The starting design is a nanobody directed against a bacterial ferredoxin, modelled with its CDR2 against the target's loops and its CDR3 across the neighbouring helices.

Target sequence: MADKTKRLPDNVAGKYYVDEGCIGCNLCVNTAPTVFAMNADEKAYVKKQPEPGELQDVQAALESCPVSAIGDDGT

Starting design: QLQLVESGGGLVQAGGSMRLSCAASGFTDYVVMGWHRQAPGKQRELVAKIFEDITYYDDSVKGRFTISRDNTKNTVYLQMNSLKVEDTAVYYCAAYAFEGGRLTKYWGQGTQVTVSS

Predicted starting complex, target first:
């Protein structure tokens, strides 16, 4: 389970975030490219909080993250 | 045709062990596989998942359960040790695979695990 107290600083503020446990596997960026991006340290982050039409792919990214580093309790 | 078939469930006494199997067929490009469980009157919850050599466990099973895969058979296993009555549930295999460029989730039919005291 992701920890909102360890969220990466690059995340846009909001419900969804990536925490420090991210291993840089790119799966979330490939799954929801309009919401996630990779930073200079090769960790994913939320570049934009999702619109309603993007929630299905964001949820798939959250559930499929191999280390469960994506959370939805950020606000 | 994409299919996930679980096997290995049954009745076991508390403290015992059991191994579940999930055979995946028709998948050409799956990325994550795992196990979920649903106890009576509860929501389905994550138990464990595996991506390549990376494993993740729910805290309730960590140290007792081990997820593994056999790449040659497209099969994922859940070794369950030190079983408790609260582990009683239907166990579902899940897989995430890209289909038409979109990551899609697939479920098996489930296998019953019953732990008696």
């Amino acid at each position: 389970m992701a920890d909102k107290t360890k969220r990466l600083p690059d995340n846009v503020a909001g419900k969804y975030y990536v925490d420090e446990g991210c291993i840089g596997c790119n799966l979330c960026v490939n799954t929801a490219p309009t919401v996630f991006a990779m930073n200079a340290d090769e960790k994913a982050y939320v570049k934009k909080q999702p619109e309603p039409g993007e929630l299905q792919d964001v949820q798939a990214a959250l559930e499929s993250c191999p280390v469960s580093a994506i959370g939805d309790d950020g606000t | 045709q994409l299919q996930l078939v679980e096997s290995g469930g049954g009745l076991v006494q508390a403290g015992g062990s059991m191994r579940l199997s999930c055979a995946a067929s028709g998948f050409t490009d799956y990325v994550v596989m795992g196990w979920h469980r649903q106890a009576p009157g509860k929501q389905r919850e994550l138990v464990a998942k595996i991506f390549e050599d990376i494993t993740y466990y729910d805290d309730s099973v960590k140290g007792r359960f081990t997820i593994s895969r056999d790449n040659t058979k497209n099969t994922v296993y859940l070794q369950m040790n030190s079983l408790k009555v609260e582990d009683t549930a239907v166990y579902y295999c899940a897989a995430y695979a890209f289909e038409g460029g979109r990551l899609t989730k697939y479920w098996g039919q489930g296998t019953q695990v019953t732990v008696s005291s």

In CDR2, Lys49, Phe51 and Ile54 gather around target Pro66, with Tyr56 alongside. In CDR3, Tyr96, Phe98 and Leu103 cover the helices, while Arg102 and Lys105 pair with acidic side chains. All structures and outcomes here are computed predictions, not measurements.

Numbering is sequential along each chain and follows no antibody scheme, and residues belong to the binder unless assigned to the target. Each candidate is made from, and compared with, the best design so far, called the reference.

## Candidate 1

Tyrosine 56 to lysine replaces a contact with target Met1, Val67 and Ser68, and tyrosine 96 to asparagine replaces one with target Glu63 and Ser64. With these substitutions, the binder is predicted to bind far less avidly. No reliable pose emerges. Losing two aromatic rings may remove too much packing, though their effects cannot be separated.

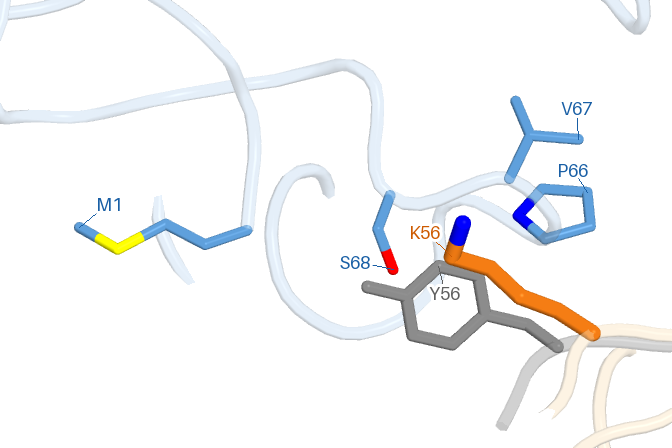
Tyrosine 56 to lysine near target Met1, Val67 and Ser68, with the old side chain gray, the new one orange and target residues blue. These views use one predicted model apiece and draw its polar contacts as dashes; only those that persist from model to model count as bonds in the text.

## Candidate 2

Lysine 49 to tyrosine accompanies tyrosine 56 to threonine. Lys49 rests on target Pro66 and hydrogen-bonds to target Ser68 and the backbone of target Glu63 and Cys65. Relative to the reference, the pair seems to strongly disfavor modelled complex formation. The binder's position becomes uncertain, perhaps because one hydroxyl cannot serve several acceptors as lysine's ammonium group does.

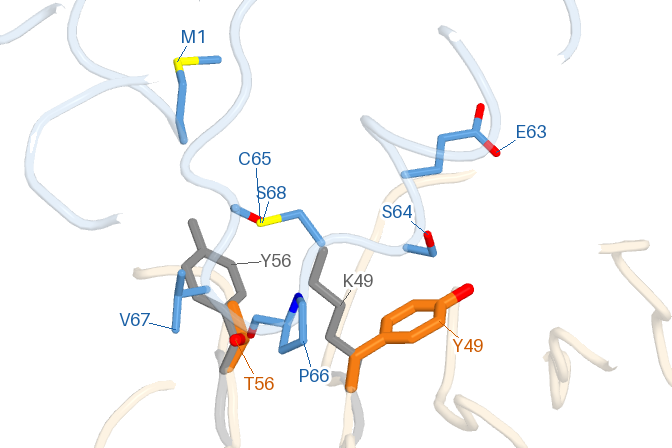
Lysine 49 to tyrosine and tyrosine 56 to threonine, overlaid on the reference pose near target Met1 and Glu63 to Ser68.

## Candidate 3

Tyrosine 96 to asparagine returns with leucine 103 to tyrosine, whose original side chain touches target Thr31. The variant's predicted binding falls far short of the reference. Its contacts cannot be assigned, but a small amide plausibly fails to cover target Glu63 and Ser64 as the ring does.

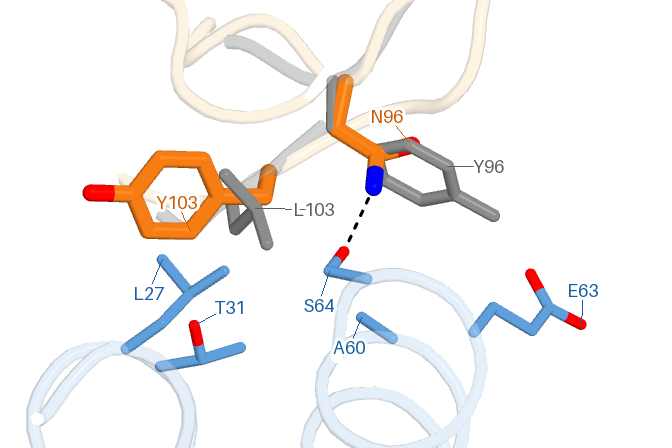
Leucine 103 to tyrosine and tyrosine 96 to asparagine near target Thr31, Glu63 and Ser64.

## Candidate 4

Lysine 49 to leucine and leucine 103 to phenylalanine alter the contacts with the target's Pro66 loop and Thr31, respectively. The binder is expected to bind much less avidly, and finds no dependable placement. Leucine keeps a hydrocarbon chain but offers no side-chain hydrogen bonds, which probably contributes.

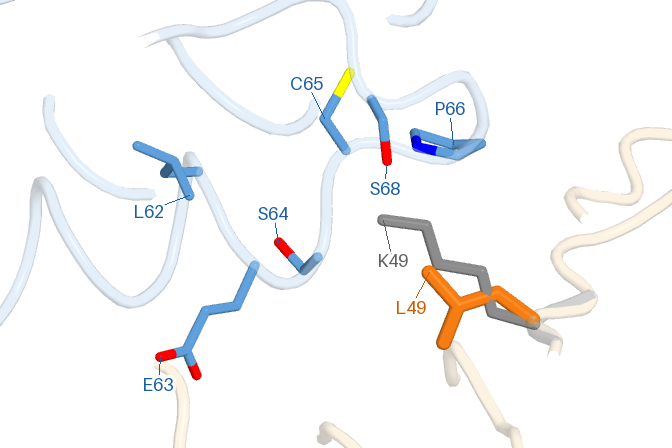
Lysine 49 to leucine, overlaid on the reference pose near target Glu63, Cys65, Pro66 and Ser68.

## Candidate 5

Tyrosine 96 to serine, beside target Glu63 and Ser64, joins phenylalanine 98 to glutamate, beside target Leu27 and Asn30. Together they are predicted to strongly disfavor complex formation. The pose is unresolved, and the likely cost is the exchange of two broad rings for polar groups against the helices.

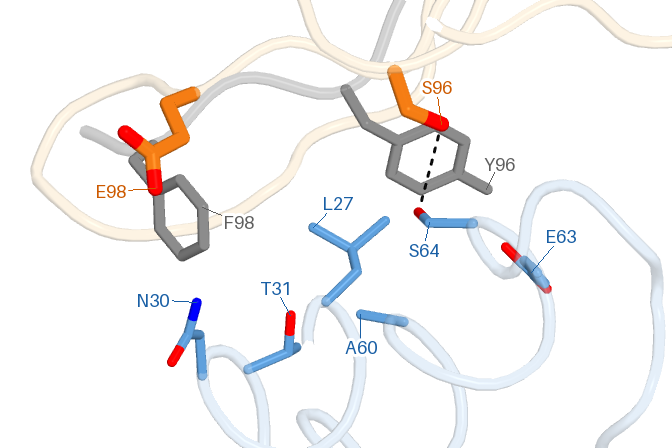
Tyrosine 96 to serine and phenylalanine 98 to glutamate near target Leu27, Asn30, Glu63 and Ser64.

## Candidate 6

Phenylalanine 51 to tyrosine and leucine 103 to tyrosine change residues lying on target Pro66 and Thr31. Computed binding underperforms the reference by a wide margin. No trustworthy arrangement is found. As in candidates 3 and 4, an aromatic ring may be too bulky for position 103.

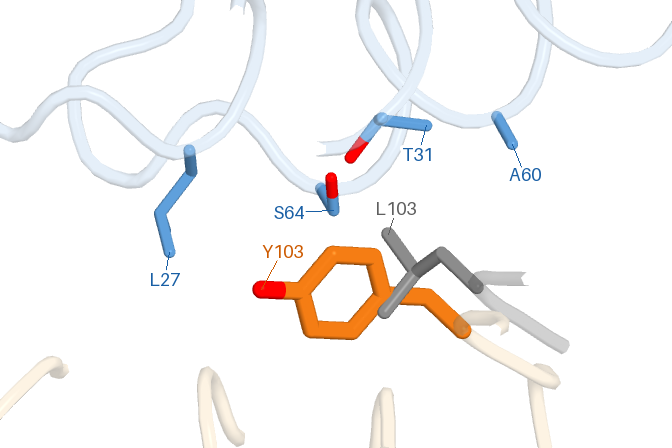
Leucine 103 to tyrosine near target Leu27, Thr31, Ala60 and Ser64.

## Candidate 7

Lysine 49 to phenylalanine replaces the donor to the target backbone, and arginine 102 to tyrosine replaces the salt-bridge partner of target Asp57. With both, the binder is predicted to bind far less avidly. It cannot be placed reliably, plausibly because both CDRs lose a positive anchor on an acidic target.

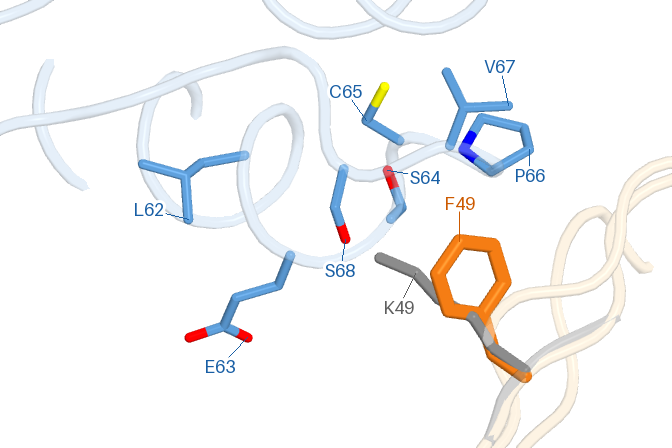
Lysine 49 to phenylalanine, overlaid on the reference pose near target Glu63, Cys65 and Ser68.

## Candidate 8

Phenylalanine 51 to tyrosine, on target Pro66, is paired with tyrosine 56 to glutamate, on target Met1, Val67 and Ser68. The pair seems to leave modelled complex formation essentially unaffected, so the starting design remains the reference. Tyr51 adds a contact with target Cys25, while Glu56 gives up target Met1, keeps Val67 and hydrogen-bonds to Ser68. Gains and losses may cancel, and position 56 apparently needs no ring.

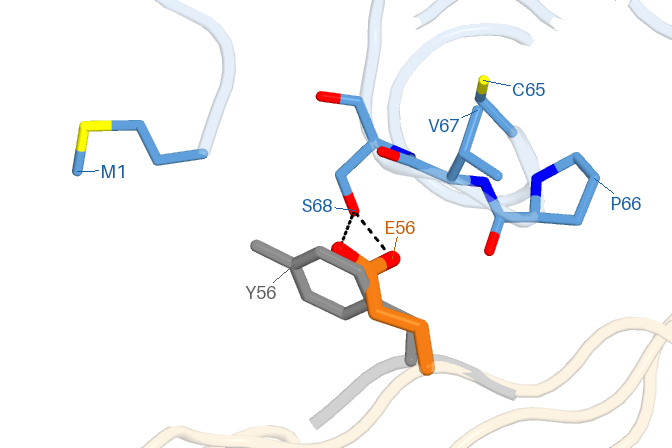
Tyrosine 56 to glutamate near target Met1, Val67 and Ser68.

## Candidate 9

Tyrosine 96 to phenylalanine removes the hydroxyl from a residue hydrogen-bonded to target Glu63, and phenylalanine 98 to tryptophan enlarges the ring on target Leu27 and Asn30. Predicted binding outperforms the reference, and both substitutions are carried forward. Phe96 loses the hydrogen bond but covers target Ala60 as well as Glu63 and Ser64, and Trp98 lies on target Asn30 and Thr31. A closer aromatic fit to the helices is the likely gain, though neither ring can be credited alone.

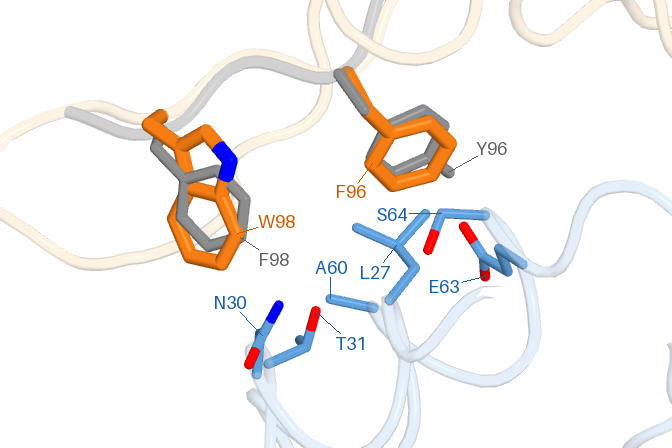
Tyrosine 96 to phenylalanine and phenylalanine 98 to tryptophan near target Asn30, Thr31, Ala60 and Glu63.

## Candidate 10

Phenylalanine 51 to tyrosine, on target Pro66, now accompanies tyrosine 56 to aspartate, on target Met1, Val67 and Ser68. The binder is expected to bind more avidly and becomes the reference. Tyr51 stays on target Pro66, and Asp56 makes only a hydrogen bond to target Ser68. A short carboxylate may make that bond with less loss of flexibility than glutamate, although candidate 8 also differs in CDR3.

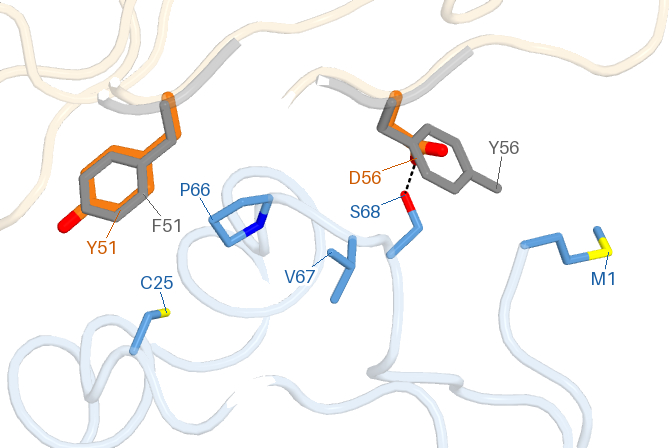
Tyrosine 56 to aspartate and phenylalanine 51 to tyrosine near target Pro66, Val67 and Ser68.

## Candidate 11

Valine 31 to phenylalanine and tyrosine 51 to tryptophan enlarge residues touching target Leu27 and Pro66. Relative to the reference, they are predicted to disfavor complex formation. Phe31 still meets target Leu27, and Trp51 spreads over target Cys25, Leu27 and Pro66. These contacts do not explain the decline, though the extra bulk may fit awkwardly.

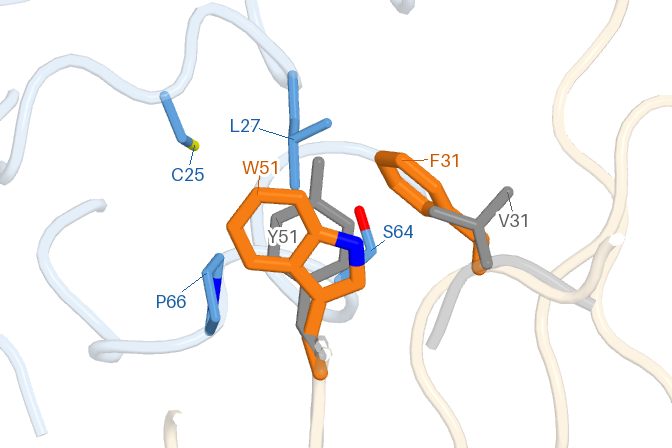
Tyrosine 51 to tryptophan and valine 31 to phenylalanine near target Cys25, Leu27 and Pro66.

## Candidate 12

Lysine 49 to tyrosine, at the target's Pro66 loop, is combined with phenylalanine 96 to isoleucine, over target Ala60, Glu63 and Ser64. Computed binding greatly underperforms the reference. As with every earlier replacement of Lys49, no credible pose results, which suggests that its hydrogen bonds matter. The lost ring may also contribute.

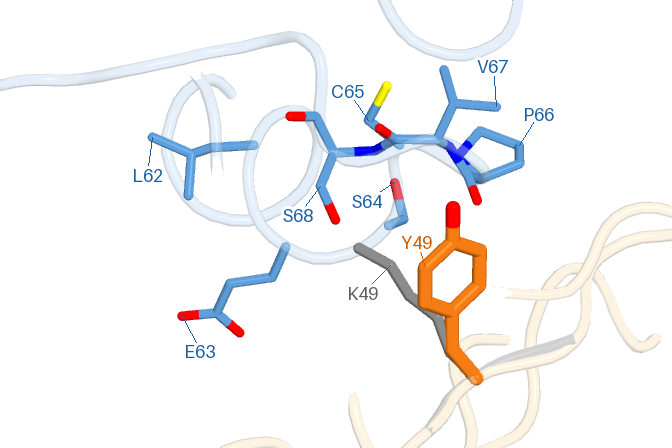
Lysine 49 to tyrosine, overlaid on the reference pose near target Glu63, Cys65 and Ser68.

## Candidate 13

Tyrosine 51 to tryptophan, on target Pro66, comes with arginine 102 to glutamine. In the reference, Arg102 pairs with target Asp57 and both touches and hydrogen-bonds to target Gln56. The binder is predicted to bind far less avidly. Trp51 contacts target Cys25 and Pro66, but Gln102 only grazes arginine's former partners. The lost salt bridge may explain why the decline exceeds that of candidate 11.

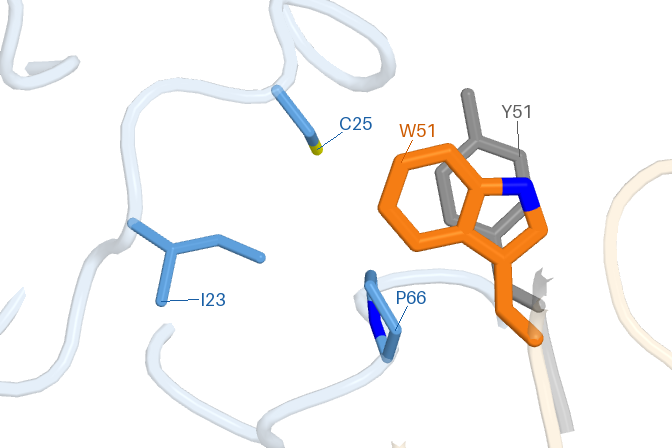
Tyrosine 51 to tryptophan near target Ile23, Cys25 and Pro66.

## Candidate 14

Tyrosine 30 to isoleucine and aspartate 53 to threonine change residues with no persistent contact with the target. They seem to favor modelled complex formation, and both enter the reference. Neither new residue engages the target steadily, so the contacts offer no explanation. An effect on loop shape is possible.

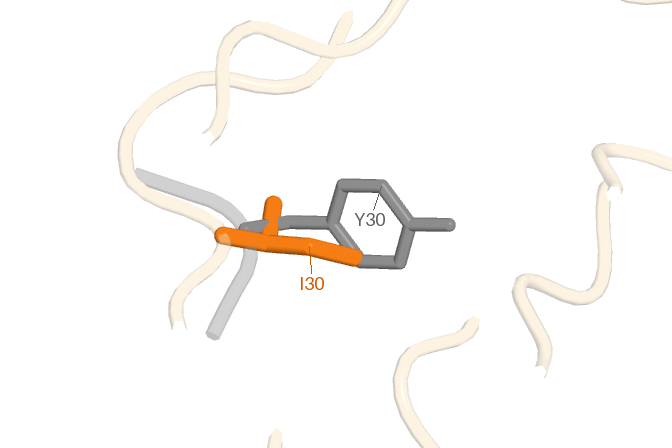
Tyrosine 30 to isoleucine, with no target residue near enough to be drawn.

## Candidate 15

Leucine 103 to valine shortens the residue on target Thr31, and lysine 105 to asparagine replaces the salt-bridge partner of target Glu63. Predicted binding falls far below the reference. Val103 merely brushes the helices, and Asn105 hydrogen-bonds to target Glu63. Asp56 gains target Val67, but Val32 loses target Ser64 and Ile54 loses target Ile23 and Pro66. Shorter CDR3 side chains may therefore shift the seating of the whole binder.

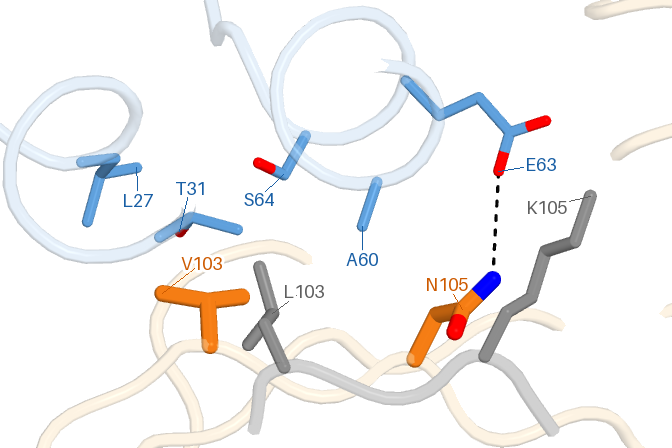
Leucine 103 to valine and lysine 105 to asparagine near target Thr31, Glu63 and Ser64.

## Candidate 16

Aspartate 56 to tyrosine, at target Ser68, is joined by arginine 102 to tyrosine, at target Gln56 and Asp57. The binder is expected to bind much less avidly. Tyr56 regains its original contacts, Tyr102 lies against target Asp57 without a charge pair, and Phe96 loses target Ala60. Aromatic packing appears a poor replacement for these polar interactions.

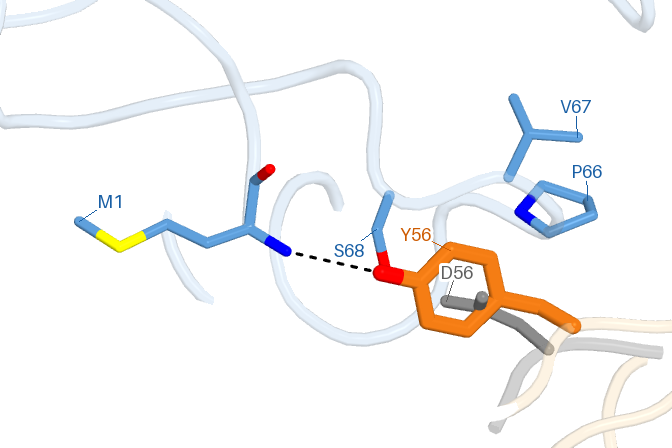
Aspartate 56 to tyrosine near target Met1, Val67 and Ser68.

## Candidate 17

Tyrosine 51 to threonine and lysine 105 to leucine alter the contacts with target Pro66 and Glu63. The pair is predicted to strongly disfavor complex formation. Thr51 still touches target Pro66 and Leu103 gains target Leu27, but Leu105 hardly reaches target Glu63. Taken with candidate 15, this points to the salt bridge, although the ring at 51 may also count.

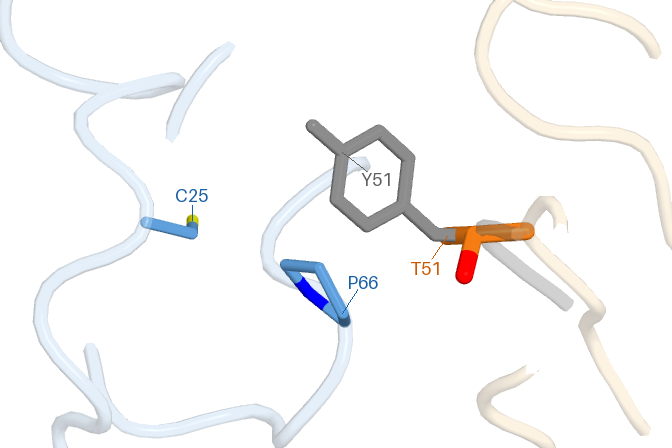
Tyrosine 51 to threonine near target Cys25 and Pro66.

## Candidate 18

Valine 31 to glutamate changes a residue on target Leu27, and threonine 104 to isoleucine changes one without a stable contact. Computed binding outperforms the reference, and both are retained. Glu31 still lies against target Leu27, presumably through its methylene groups, and Ile104 lightly touches target Gln56. Such small contact changes leave the gain unexplained.

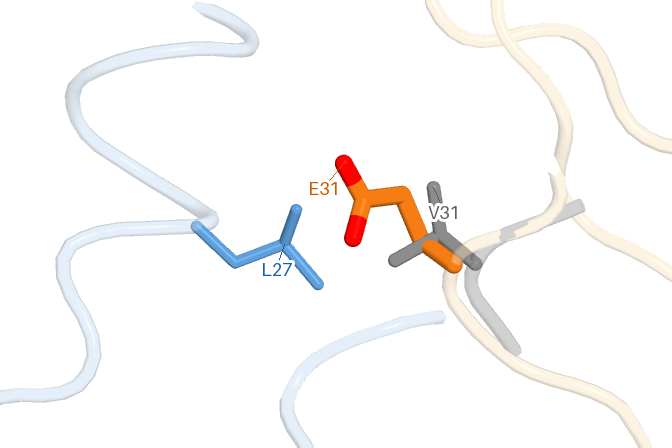
Valine 31 to glutamate beside target Leu27.

## Candidate 19

Glutamate 52 to tyrosine, at a position without lasting target contact, accompanies isoleucine 104 to glutamine, at the edge of target Gln56. The binder is predicted to bind about as before, and the reference is kept. Tyr52 finds no steady partner, Gln104 hydrogen-bonds to target Gln56, and Tyr51 gains target Cys25. A peripheral hydrogen bond may do little more than replace one with water.

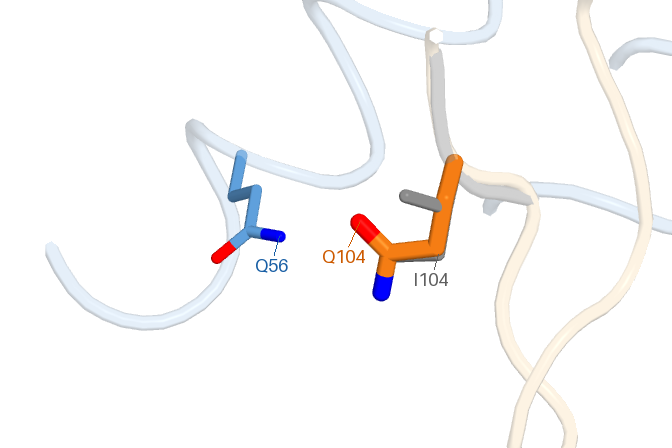
Isoleucine 104 to glutamine beside target Gln56.

## The resulting design

Candidate 18 is the best design overall, with a confidently modelled interface and far better predicted binding than the start. It differs from the start in carrying Ile30, Glu31, Tyr51, Thr53, Asp56, Phe96, Trp98 and Ile104.

Final design: QLQLVESGGGLVQAGGSMRLSCAASGFTDIEVMGWHRQAPGKQRELVAKIYETITDYDDSVKGRFTISRDNTKNTVYLQMNSLKVEDTAVYYCAAFAWEGGRLIKYWGQGTQVTVSS

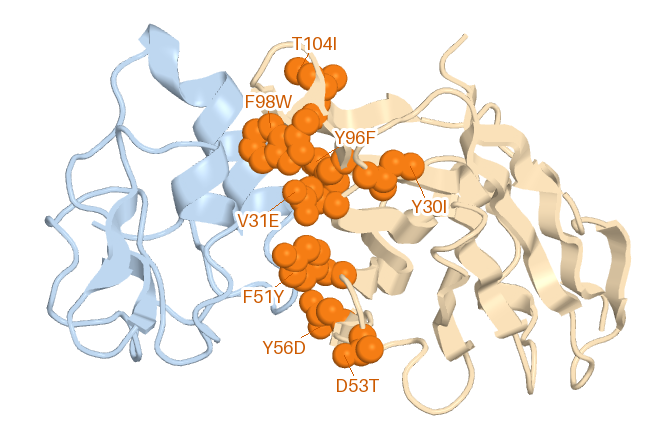
The final complex, with the target pale blue, the binder pale orange and side chains that differ from the start as orange spheres.

Because substitutions always come in pairs, preferences at single positions remain inferences. At the target's loops, the predictions favor lysine at 49 to bond with the backbone and Ser68, tyrosine or phenylalanine at 51 over Pro66, and a short acceptor such as aspartate at 56. Ile54 and Val32, never varied, add packing on target Ile23, Pro66 and Ser64.

On the helices, they favor aromatic Phe96 and Trp98 and a medium-sized aliphatic Leu103, together with positive Arg102 and Lys105 opposite target Asp57 and Glu63. Changes outside the steady contacts can also help. The predictions argue against removing the charge at 49, 102 or 105, giving up the rings at 96 or 98, shrinking 103 or making it aromatic, and enlarging 51 to tryptophan.